# Nanobody substitutions against a DUF2625 domain-containing protein

The target is a DUF2625 domain-containing protein from Myxococcota.

Target sequence: MPVSREDGQRTLESLQVSTRSPMGALAFHTGGLLVDHGWLRILGGGCDEFPRALDRWNHVGATPRCHHGLLIADDLVGGFFAWFREPRTIHYLAPDTLEWEDLGFGYTDWLRWTFTEAFRTFASDFRWDGWEKEVPRADQALGIYPPLFTEKSHISKRARRAVPIDEVWLLINQFADQLRTE

Starting nanobody, numbered sequentially: QVQLQESGGGLVQAGSSLRLACAATGSRFRFYDFGWYRQAPGKQRGMVAIINRRGRTDYADSVKGRFTISRDNAKNTVYLQMNSLKPEDTATYYCHAKDLVSPSLNLGDNGYWGQGTQVTVSS

Predicted complex (target, then binder):
């Protein structure tokens, strides 16, 4: 997706990166990427069709949105990808466990992986027939009721409704905190 | 690379039970999807049961209700519990592993097969 030159430059400056890095190049040259029919949203510099920028979504320069590192992508069902500071690898916050899974990728290898059949199979665990017709805007995900972590029923039998992605992030982390204290 | 070693096959009478085990090497067991496949003489290798890394399972129609696939991440082992065995279940059973999350991004052949274990069911 296209990004304005001003938004791409702002994103690079906020992140203090250059276009020589794959993340910097993506943020400067794109508003973000929609992968696999919009299942996966990879953050970039922001644009009208993808109204979240990598730096602003993460609150770069302020209290971070994710204390582990940078949130670099999310999926339709409220899974989140973060580039952790320690270890320096991509982790996935799985919506059915609410646990961060260390995938072992660096950013470049992770980005390549998202274009493979292996990723599509990884993603298919949470899919249902006709999911492509339910893809919301890039700043939304599906709120799922009952939540995936509370029951074992297939997602096709659950209620789904578009919800702002910042609300999904907040709720997922509130539930994760509750599960750890119980 | 992962190496897979099957065990637990043998000769049994119809109606008996067997439990196959597939031991996997390495520290990446939890990221693999596994399956059991079988091949009788003169037949093509066919899926028997699969279990993904999240524990979701699927079965061939011919074994539903009789066979159960499971995984034990602490022991790096996948099992196939086979109950109410029939002569038609006679085959070599193969364990298959697929690494869906590989840091190397070697995308050529990402499936790994064991050497197989023979199951023979006499009537």
């Amino acid at each position: 997706m296209p990004v304005s030159r001003e938004d791409g430059q702002r994103t690079l400056e906020s992140l203090q990166v250059s276009t020589r890095s794959p993340m910097g190049a993506l943020a400067f040259h794109t508003g973000g990427l929609l992968v696999d029919h919009g299942w996966l949203r990879i953050l970039g510099g922001g644009c009208d069709e993808f109204p979240r920028a990598l730096d602003r979504w993460n609150h770069v320069g302020a209290t971070p949105r994710c204390h582990h590192g940078l949130l670099i992508a999310d999926d339709l069902v409220g899974g989140f990808f973060a580039w952790f500071r320690e270890p320096r690898t991509i982790h996935y916050l799985a919506p059915d466990t609410l646990e961060w899974e260390d995938l072992g990728f660096g950013y470049t290898d992770w980005l390549r992986w998202t274009f493979t059949e292996a990723f599509r199979t990884f993603a298919s665990d949470f899919r249902w027939d006709g999911w492509e017709k339910e893809v919301p805007r890039a700043d939304q995900a599906l709120g799922i009721y009952p939540p995936l972590f509370t029951e074992k029923s297939h997602i096709s039998k659950r209620a789904r409704r578009a919800v702002p992605i910042d609300e999904v992030w907040l709720l997922i982390n509130q539930f994760a905190d509750q599960l750890r204290t119980e | 690379q992962v190496q897979l070693q099957e065990s637990g096959g043998g000769l049994v009478q119809a109606g008996s039970s067997l439990r196959l085990a597939c031991a996997a090497t390495g520290s990446r067991f939890r990221f693999y999807d596994f399956g059991w496949y079988r091949q009788a003489p003169g037949k093509q290798r066919g899926m028997v049961a699969i279990i993904n890394r999240r524990g979701r399972t699927d079965y061939a129609d011919s074994v539903k209700g009789r066979f159960t696939i499971s995984r034990d991440n602490a022991k790096n082992t996948v099992y196939l519990q086979m109950n109410s065995l029939k002569p038609e279940d006679t085959a070599t059973y193969y364990c298959h592993a697929k690494d869906l999350v590989s840091p190397s991004l070697n995308l050529g052949d990402n499936g790994y097969w064991g050497q197989g274990t023979q199951v023979t069911v006499s009537s």

Every structure and binding outcome here comes from a computed prediction of the interface, not from a measurement.

## The binder's loops around target F105 and F122

Trial 1 makes L100P+S102A in CDR3. Binder L100 hydrogen-bonds through its backbone to target W113 and rests against A118 and T121, while binder S102 only grazes target F105. How is the variant predicted to bind compared with the parent, the best design so far?

It is predicted to bind more weakly, and it has no reliable docked position. Proline lacks a backbone NH and restricts the loop's shape, so it may disrupt the bond to W113, although the two substitutions cannot be judged separately. Both are dropped.

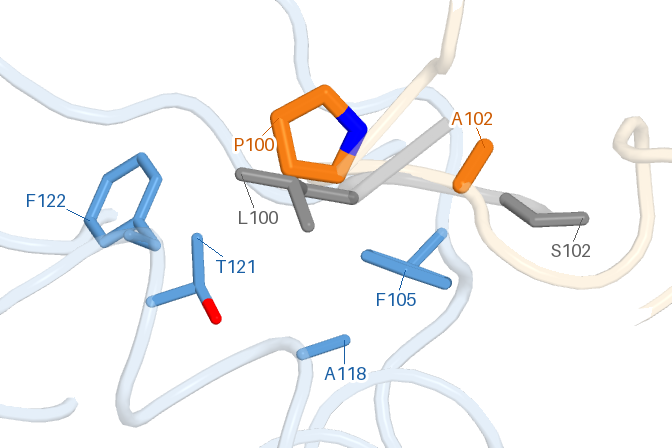
L100P+S102A near target F105, A118, T121 and F122, with old side chains gray, new ones orange and target residues blue. Only one of the repeated predictions is pictured each time, with dashes for its possible hydrogen bonds; a bond that most other predictions lack is treated as absent in the text.

Trial 2 makes R30Y+R53Q. Binder R30, in CDR1, has no lasting contact with the target. Binder R53, in CDR2, forms a salt bridge with target E101 and lies against F122. Does the prediction class this variant as stronger, weaker or unchanged?

Weaker, and its placement on the target is uncertain. Glutamine gives up both the charge and the flat guanidinium group of R53, a plausible cost beside an acid and an aromatic ring, but R30Y could also contribute. The parent stays.

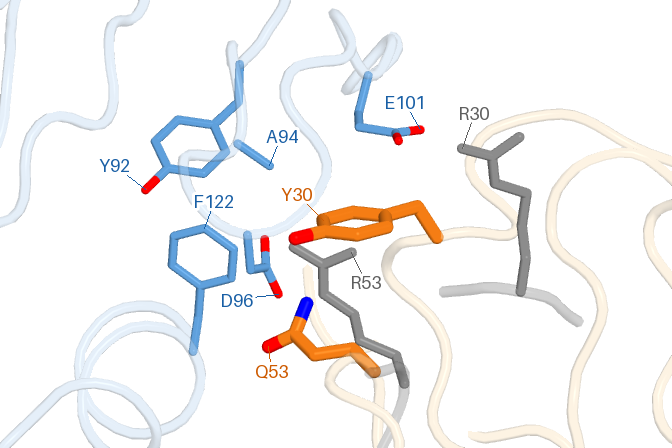
R30Y+R53Q with target Y92, A94, D96, E101 and F122.

Trial 3 makes P103V in CDR3, where the proline only brushes target G104, F105 and D109. Going by predicted binding, should it be kept or tossed?

Keep it, as predicted binding improves. Binder V103 packs against target F105, and binder F31 gains contact with target D102, though binder R54 loses its salt bridge to target D125. A branched nonpolar side chain on a freer backbone probably fits the phenyl ring better. P103V joins the parent.

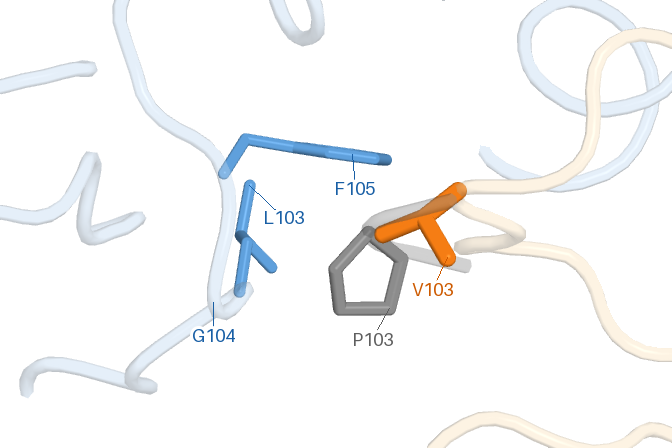
P103V with target L103, G104 and F105.

Trial 4 makes R28A in CDR1, where the arginine makes glancing contact with target L103. Is the variant predicted to be a worse binder than the parent?

No, it is expected to bind about the same. A28 has no steady target contact, and binder R53 picks up packing against target D125. The arginine apparently adds little at this edge of the interface. The substitution is not adopted.

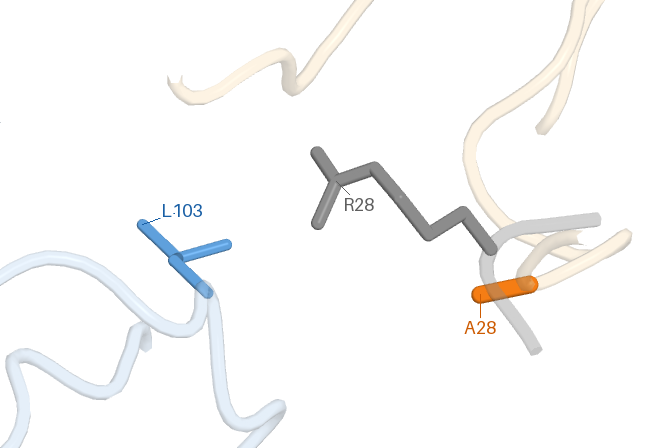
R28A beside target L103.

## CDR3 along the target's helices

Trial 5 makes K98Y. Binder K98 lies near target E117 but hardly meets it. Does tyrosine give better predicted affinity than the parent has?

No, predicted affinity is about equal. Y98 leans on target A118, and binder R54 recovers its salt bridge to target D125. New contacts need not bring a net gain, and an alanine may offer the ring too little surface to matter. K98 stays.

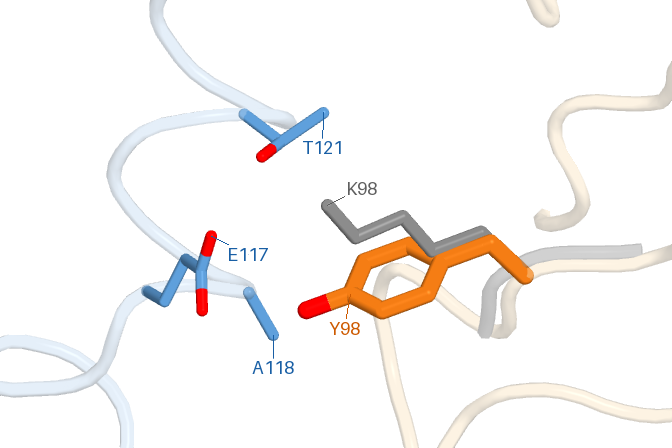
K98Y with target E117, A118 and T121.

Trial 6 makes L105P. In the current parent, binder L105 rests on target R112. What is the effect on predicted binding?

Neutral. P105 makes no consistent contact. Binder V103 gains target W113, while binder R53 loses its salt bridge to target D125 and binder L100 loses contact with target F122. The leucine's packing on R112 seems dispensable, perhaps because it is peripheral. The parent is unchanged.

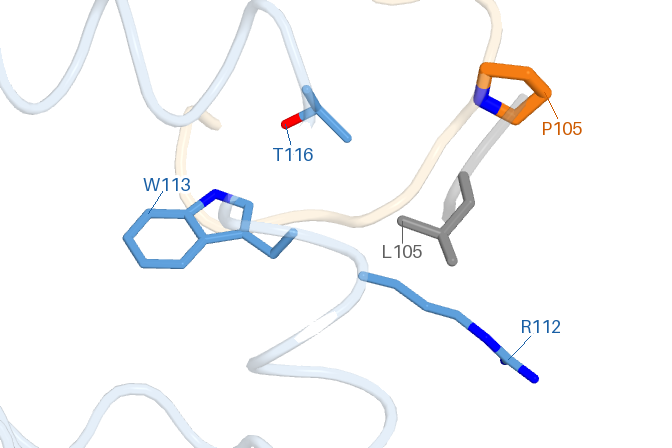
L105P with target R112, W113 and T116.

Trial 7 makes L100A. Binder L100 now sits against target T121 and F122 and retains its backbone hydrogen bond to W113. How does the variant's predicted binding compare with the parent's?

It is predicted to bind far more weakly, with no dependable pose. Alanine can make the same backbone hydrogen bonds as leucine, so the loss points to the side chain. Its nonpolar bulk probably anchors CDR3 against the helix carrying T121 and F122. L100 is retained.

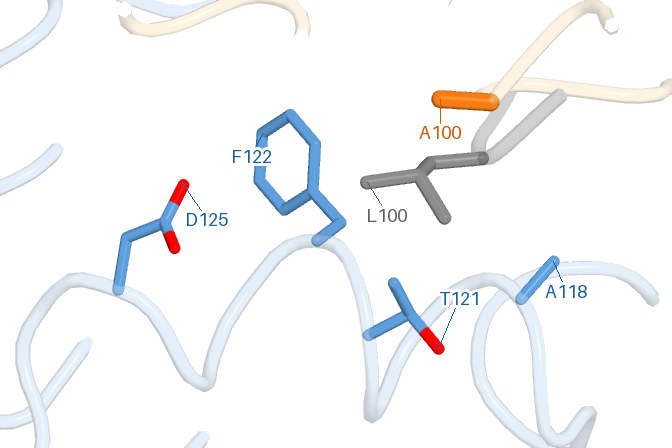
L100A with target A118, T121, F122 and D125.

## CDR2 and CDR3 around target D125, R112 and F105

Trial 8 makes R56S+L105P. Binder R56, in CDR2, hydrogen-bonds to the backbone of target D125 and both bonds to and packs against H154. Binder L105 touches target R112. Is the variant predicted to be stronger, weaker or unchanged?

Essentially unchanged. Neither S56 nor P105 holds a steady contact. L105P alone was also neutral, which suggests that this parent can spare the contacts of R56 too. Neither substitution is carried forward.

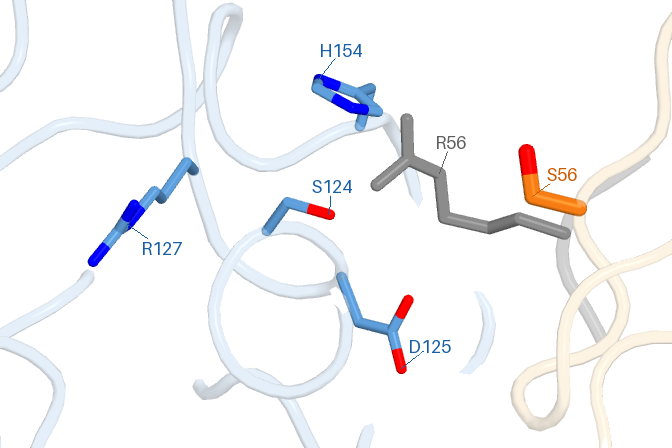
R56S with target S124, D125, R127 and H154.

Trial 9 makes R53T. Binder R53 forms salt bridges with target E101 and D125 and packs against F122. On predicted binding, is this one to keep or toss?

Toss it, as predicted binding worsens. T53 no longer engages the target. Binder L100 also loses target F122, while binder L105 gains target T116. Threonine is probably too short to cover F122, and it has no charge for the acids. The result suggests that R53Q contributed to the decline in trial 2.

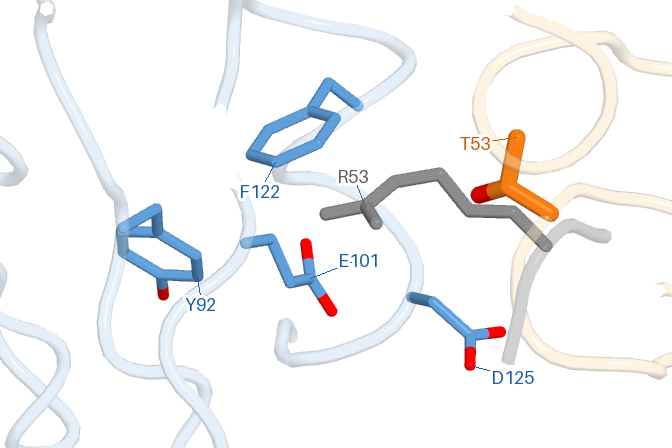
R53T with target Y92, E101, F122 and D125.

Trial 10 makes L105S, putting a small polar residue in place of the leucine that lies on target R112. Is the binder predicted to be worse for it?

No, its predicted binding is about the same. S105 forms no persistent contact, and binder R53 gains a hydrogen bond to the backbone of target F122. With both proline and serine tolerated, binder position 105 appears to contribute little. The parent keeps its leucine.

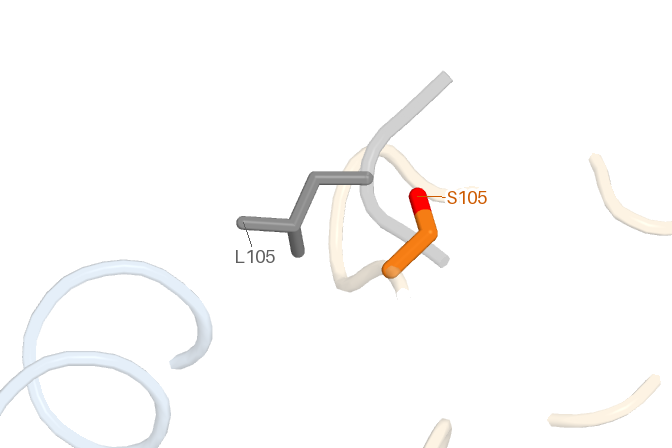
L105S, with the old binder laid onto the new pose and no target residue near enough to be drawn.

Trial 11 makes V101L in CDR3. Binder V101 sits among target L103, F105 and F122. Does leucine give better predicted affinity than the parent has?

Yes, far better predicted affinity. Binder L101 keeps target L103 and F105 and exchanges F122 for W113, while binder V103 gains target R112 and W113. Elsewhere, binder R54 trades its salt bridge with target E101 for one with D125, binder R53 loses its bridge to D125, and binder F31 leaves target D102.

The longer side chain probably fills the hydrophobic patch more fully and seats CDR3 against the tryptophan, outweighing the lost contacts. V101L joins P103V in the parent.

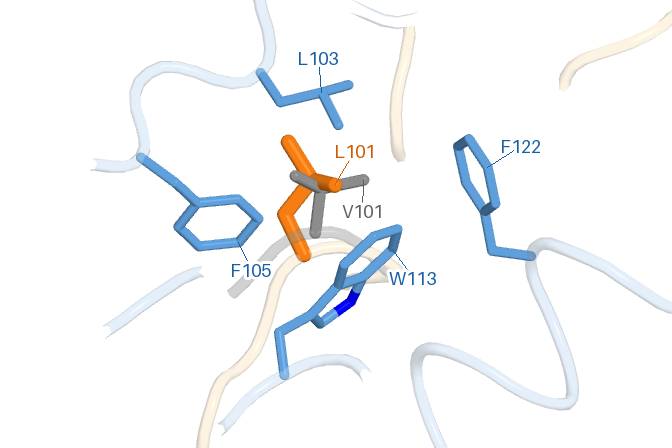
V101L with target L103, F105, W113 and F122.

## CDR2 and the target's acidic residues

Trial 12 makes N52R+R53H. Binder N52 hydrogen-bonds to target D125, and binder R53 pairs with target E101 and lies on F122. What does this do to predicted binding?

Positive. R52 packs against D125 and forms a salt bridge with it. H53 keeps the contact with F122 but not the bridge to E101. Binder R54 releases D125 and pairs with E101 again.

The loop seems to share out the acids anew, with R52 taking D125 and R54 taking E101, while histidine offers F122 a flat face that threonine could not. No variant isolates either substitution, so the credit belongs to the pair. Both enter the parent.

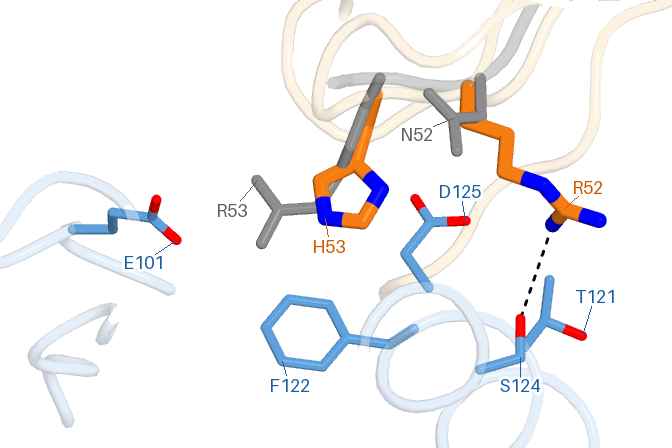
N52R+R53H with target E101, T121, F122, S124 and D125.

Trial 13 makes R54T. Binder R54 forms salt bridges with target D96 and E101 and rests against F126. How is this variant expected to bind relative to the parent?

It is expected to bind far more weakly, and no convincing pose emerges. Threonine has neither the reach nor the charge to replace arginine here. With histidine at binder position 53, the substitution probably leaves both acids without a positive partner. R54 stays.

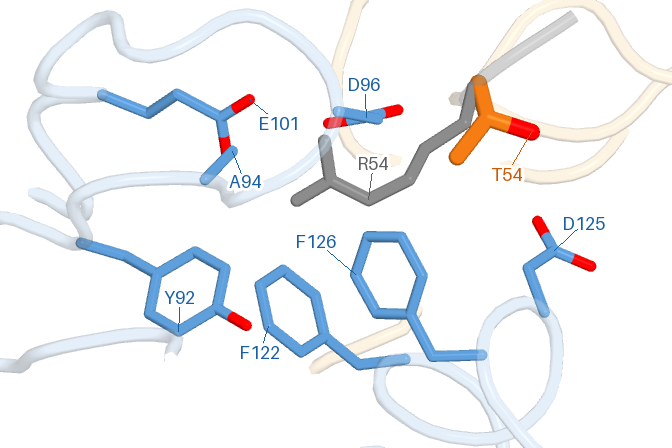
R54T, with the variant laid onto the earlier design's pose, among target Y92, A94, D96, E101, F122, D125 and F126.

## The target helix from T121 to D125

Trial 14 makes L100I. Binder L100 still packs against target T121 and F122, with its backbone bonded to W113. Does the prediction come out stronger, weaker or unchanged?

Weaker. I100 keeps the same contacts, and binder R30 even gains a salt bridge to target E101, so the contacts do not explain the decline. Isoleucine branches closer to the backbone and may fit less comfortably. Together with the alanine result, this suggests that both size and shape matter here. Leucine is kept.

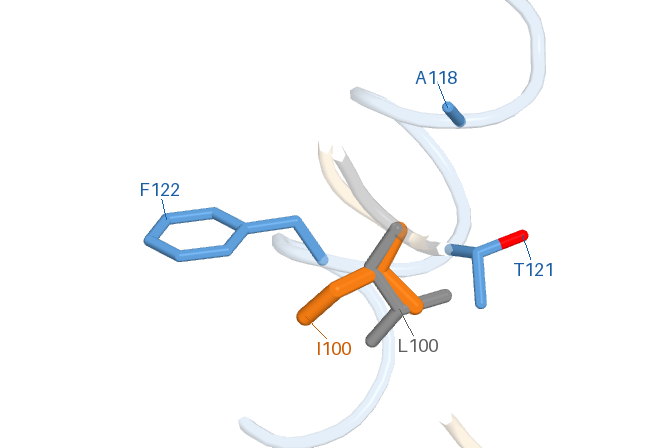
L100I with target A118, T121 and F122.

Trial 15 makes R56S on its own. In this parent, binder R56 hydrogen-bonds to the backbone of target D125. Judged by predicted binding, is it kept or tossed?

Toss it, since predicted binding worsens even though S56 also hydrogen-bonds to D125. The same substitution was tolerated in trial 8, but alongside L105P and before positions 52, 53 and 101 changed. The arginine's value may depend on its surroundings, and the contacts do not show why. The parent stands.

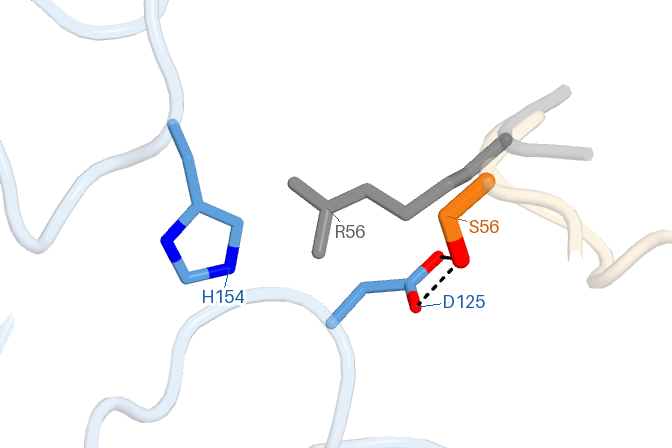
R56S with target D125 and H154.

## What the target wants from a binder

The best design is the one from trial 12, carrying N52R+R53H+V101L+P103V. It has a confidently modelled interface and is predicted to bind far better than the starting nanobody.

Its sequence: QVQLQESGGGLVQAGSSLRLACAATGSRFRFYDFGWYRQAPGKQRGMVAIIRHRGRTDYADSVKGRFTISRDNAKNTVYLQMNSLKPEDTATYYCHAKDLLSVSLNLGDNGYWGQGTQVTVSS

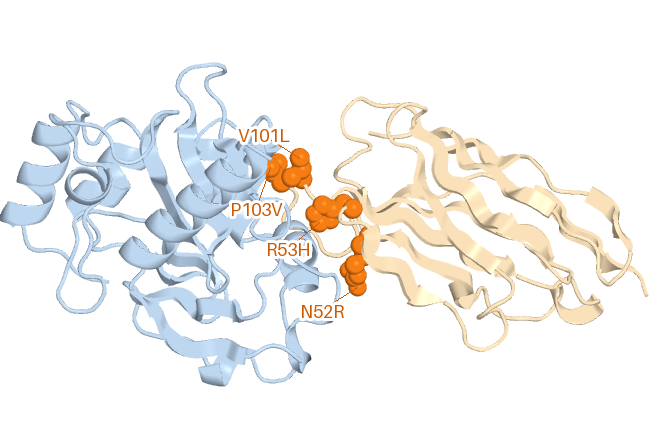
The whole final complex, with the target pale blue, the binder pale orange and side chains that differ from the start as orange spheres.

The predictions favor aliphatic CDR3 side chains on the target's hydrophobic surface. Binder position 100 prefers leucine against target T121 and F122, with its backbone bonded to W113. Position 101 prefers leucine to valine among target L103, F105 and W113, and position 103 prefers valine to proline over target F105. Binder F31 in CDR1 also covers target L103 and F122, though it was never varied.

In CDR2, the predictions favor long, positive side chains facing the acids. Binder R54 serves target D96 and E101. Binder R52 serves target D125, in combination with H53 lying on target F122. Binder R56 is worth keeping in this setting.

They disfavor shrinking L100 or moving its branch point, putting threonine at binder position 53 or 54, and the pairs L100P+S102A and R30Y+R53Q. The substitutions tried at binder positions 28, 98 and 105 make little predicted difference, so effort is better spent on the fit of CDR3 and the charge pairing of CDR2.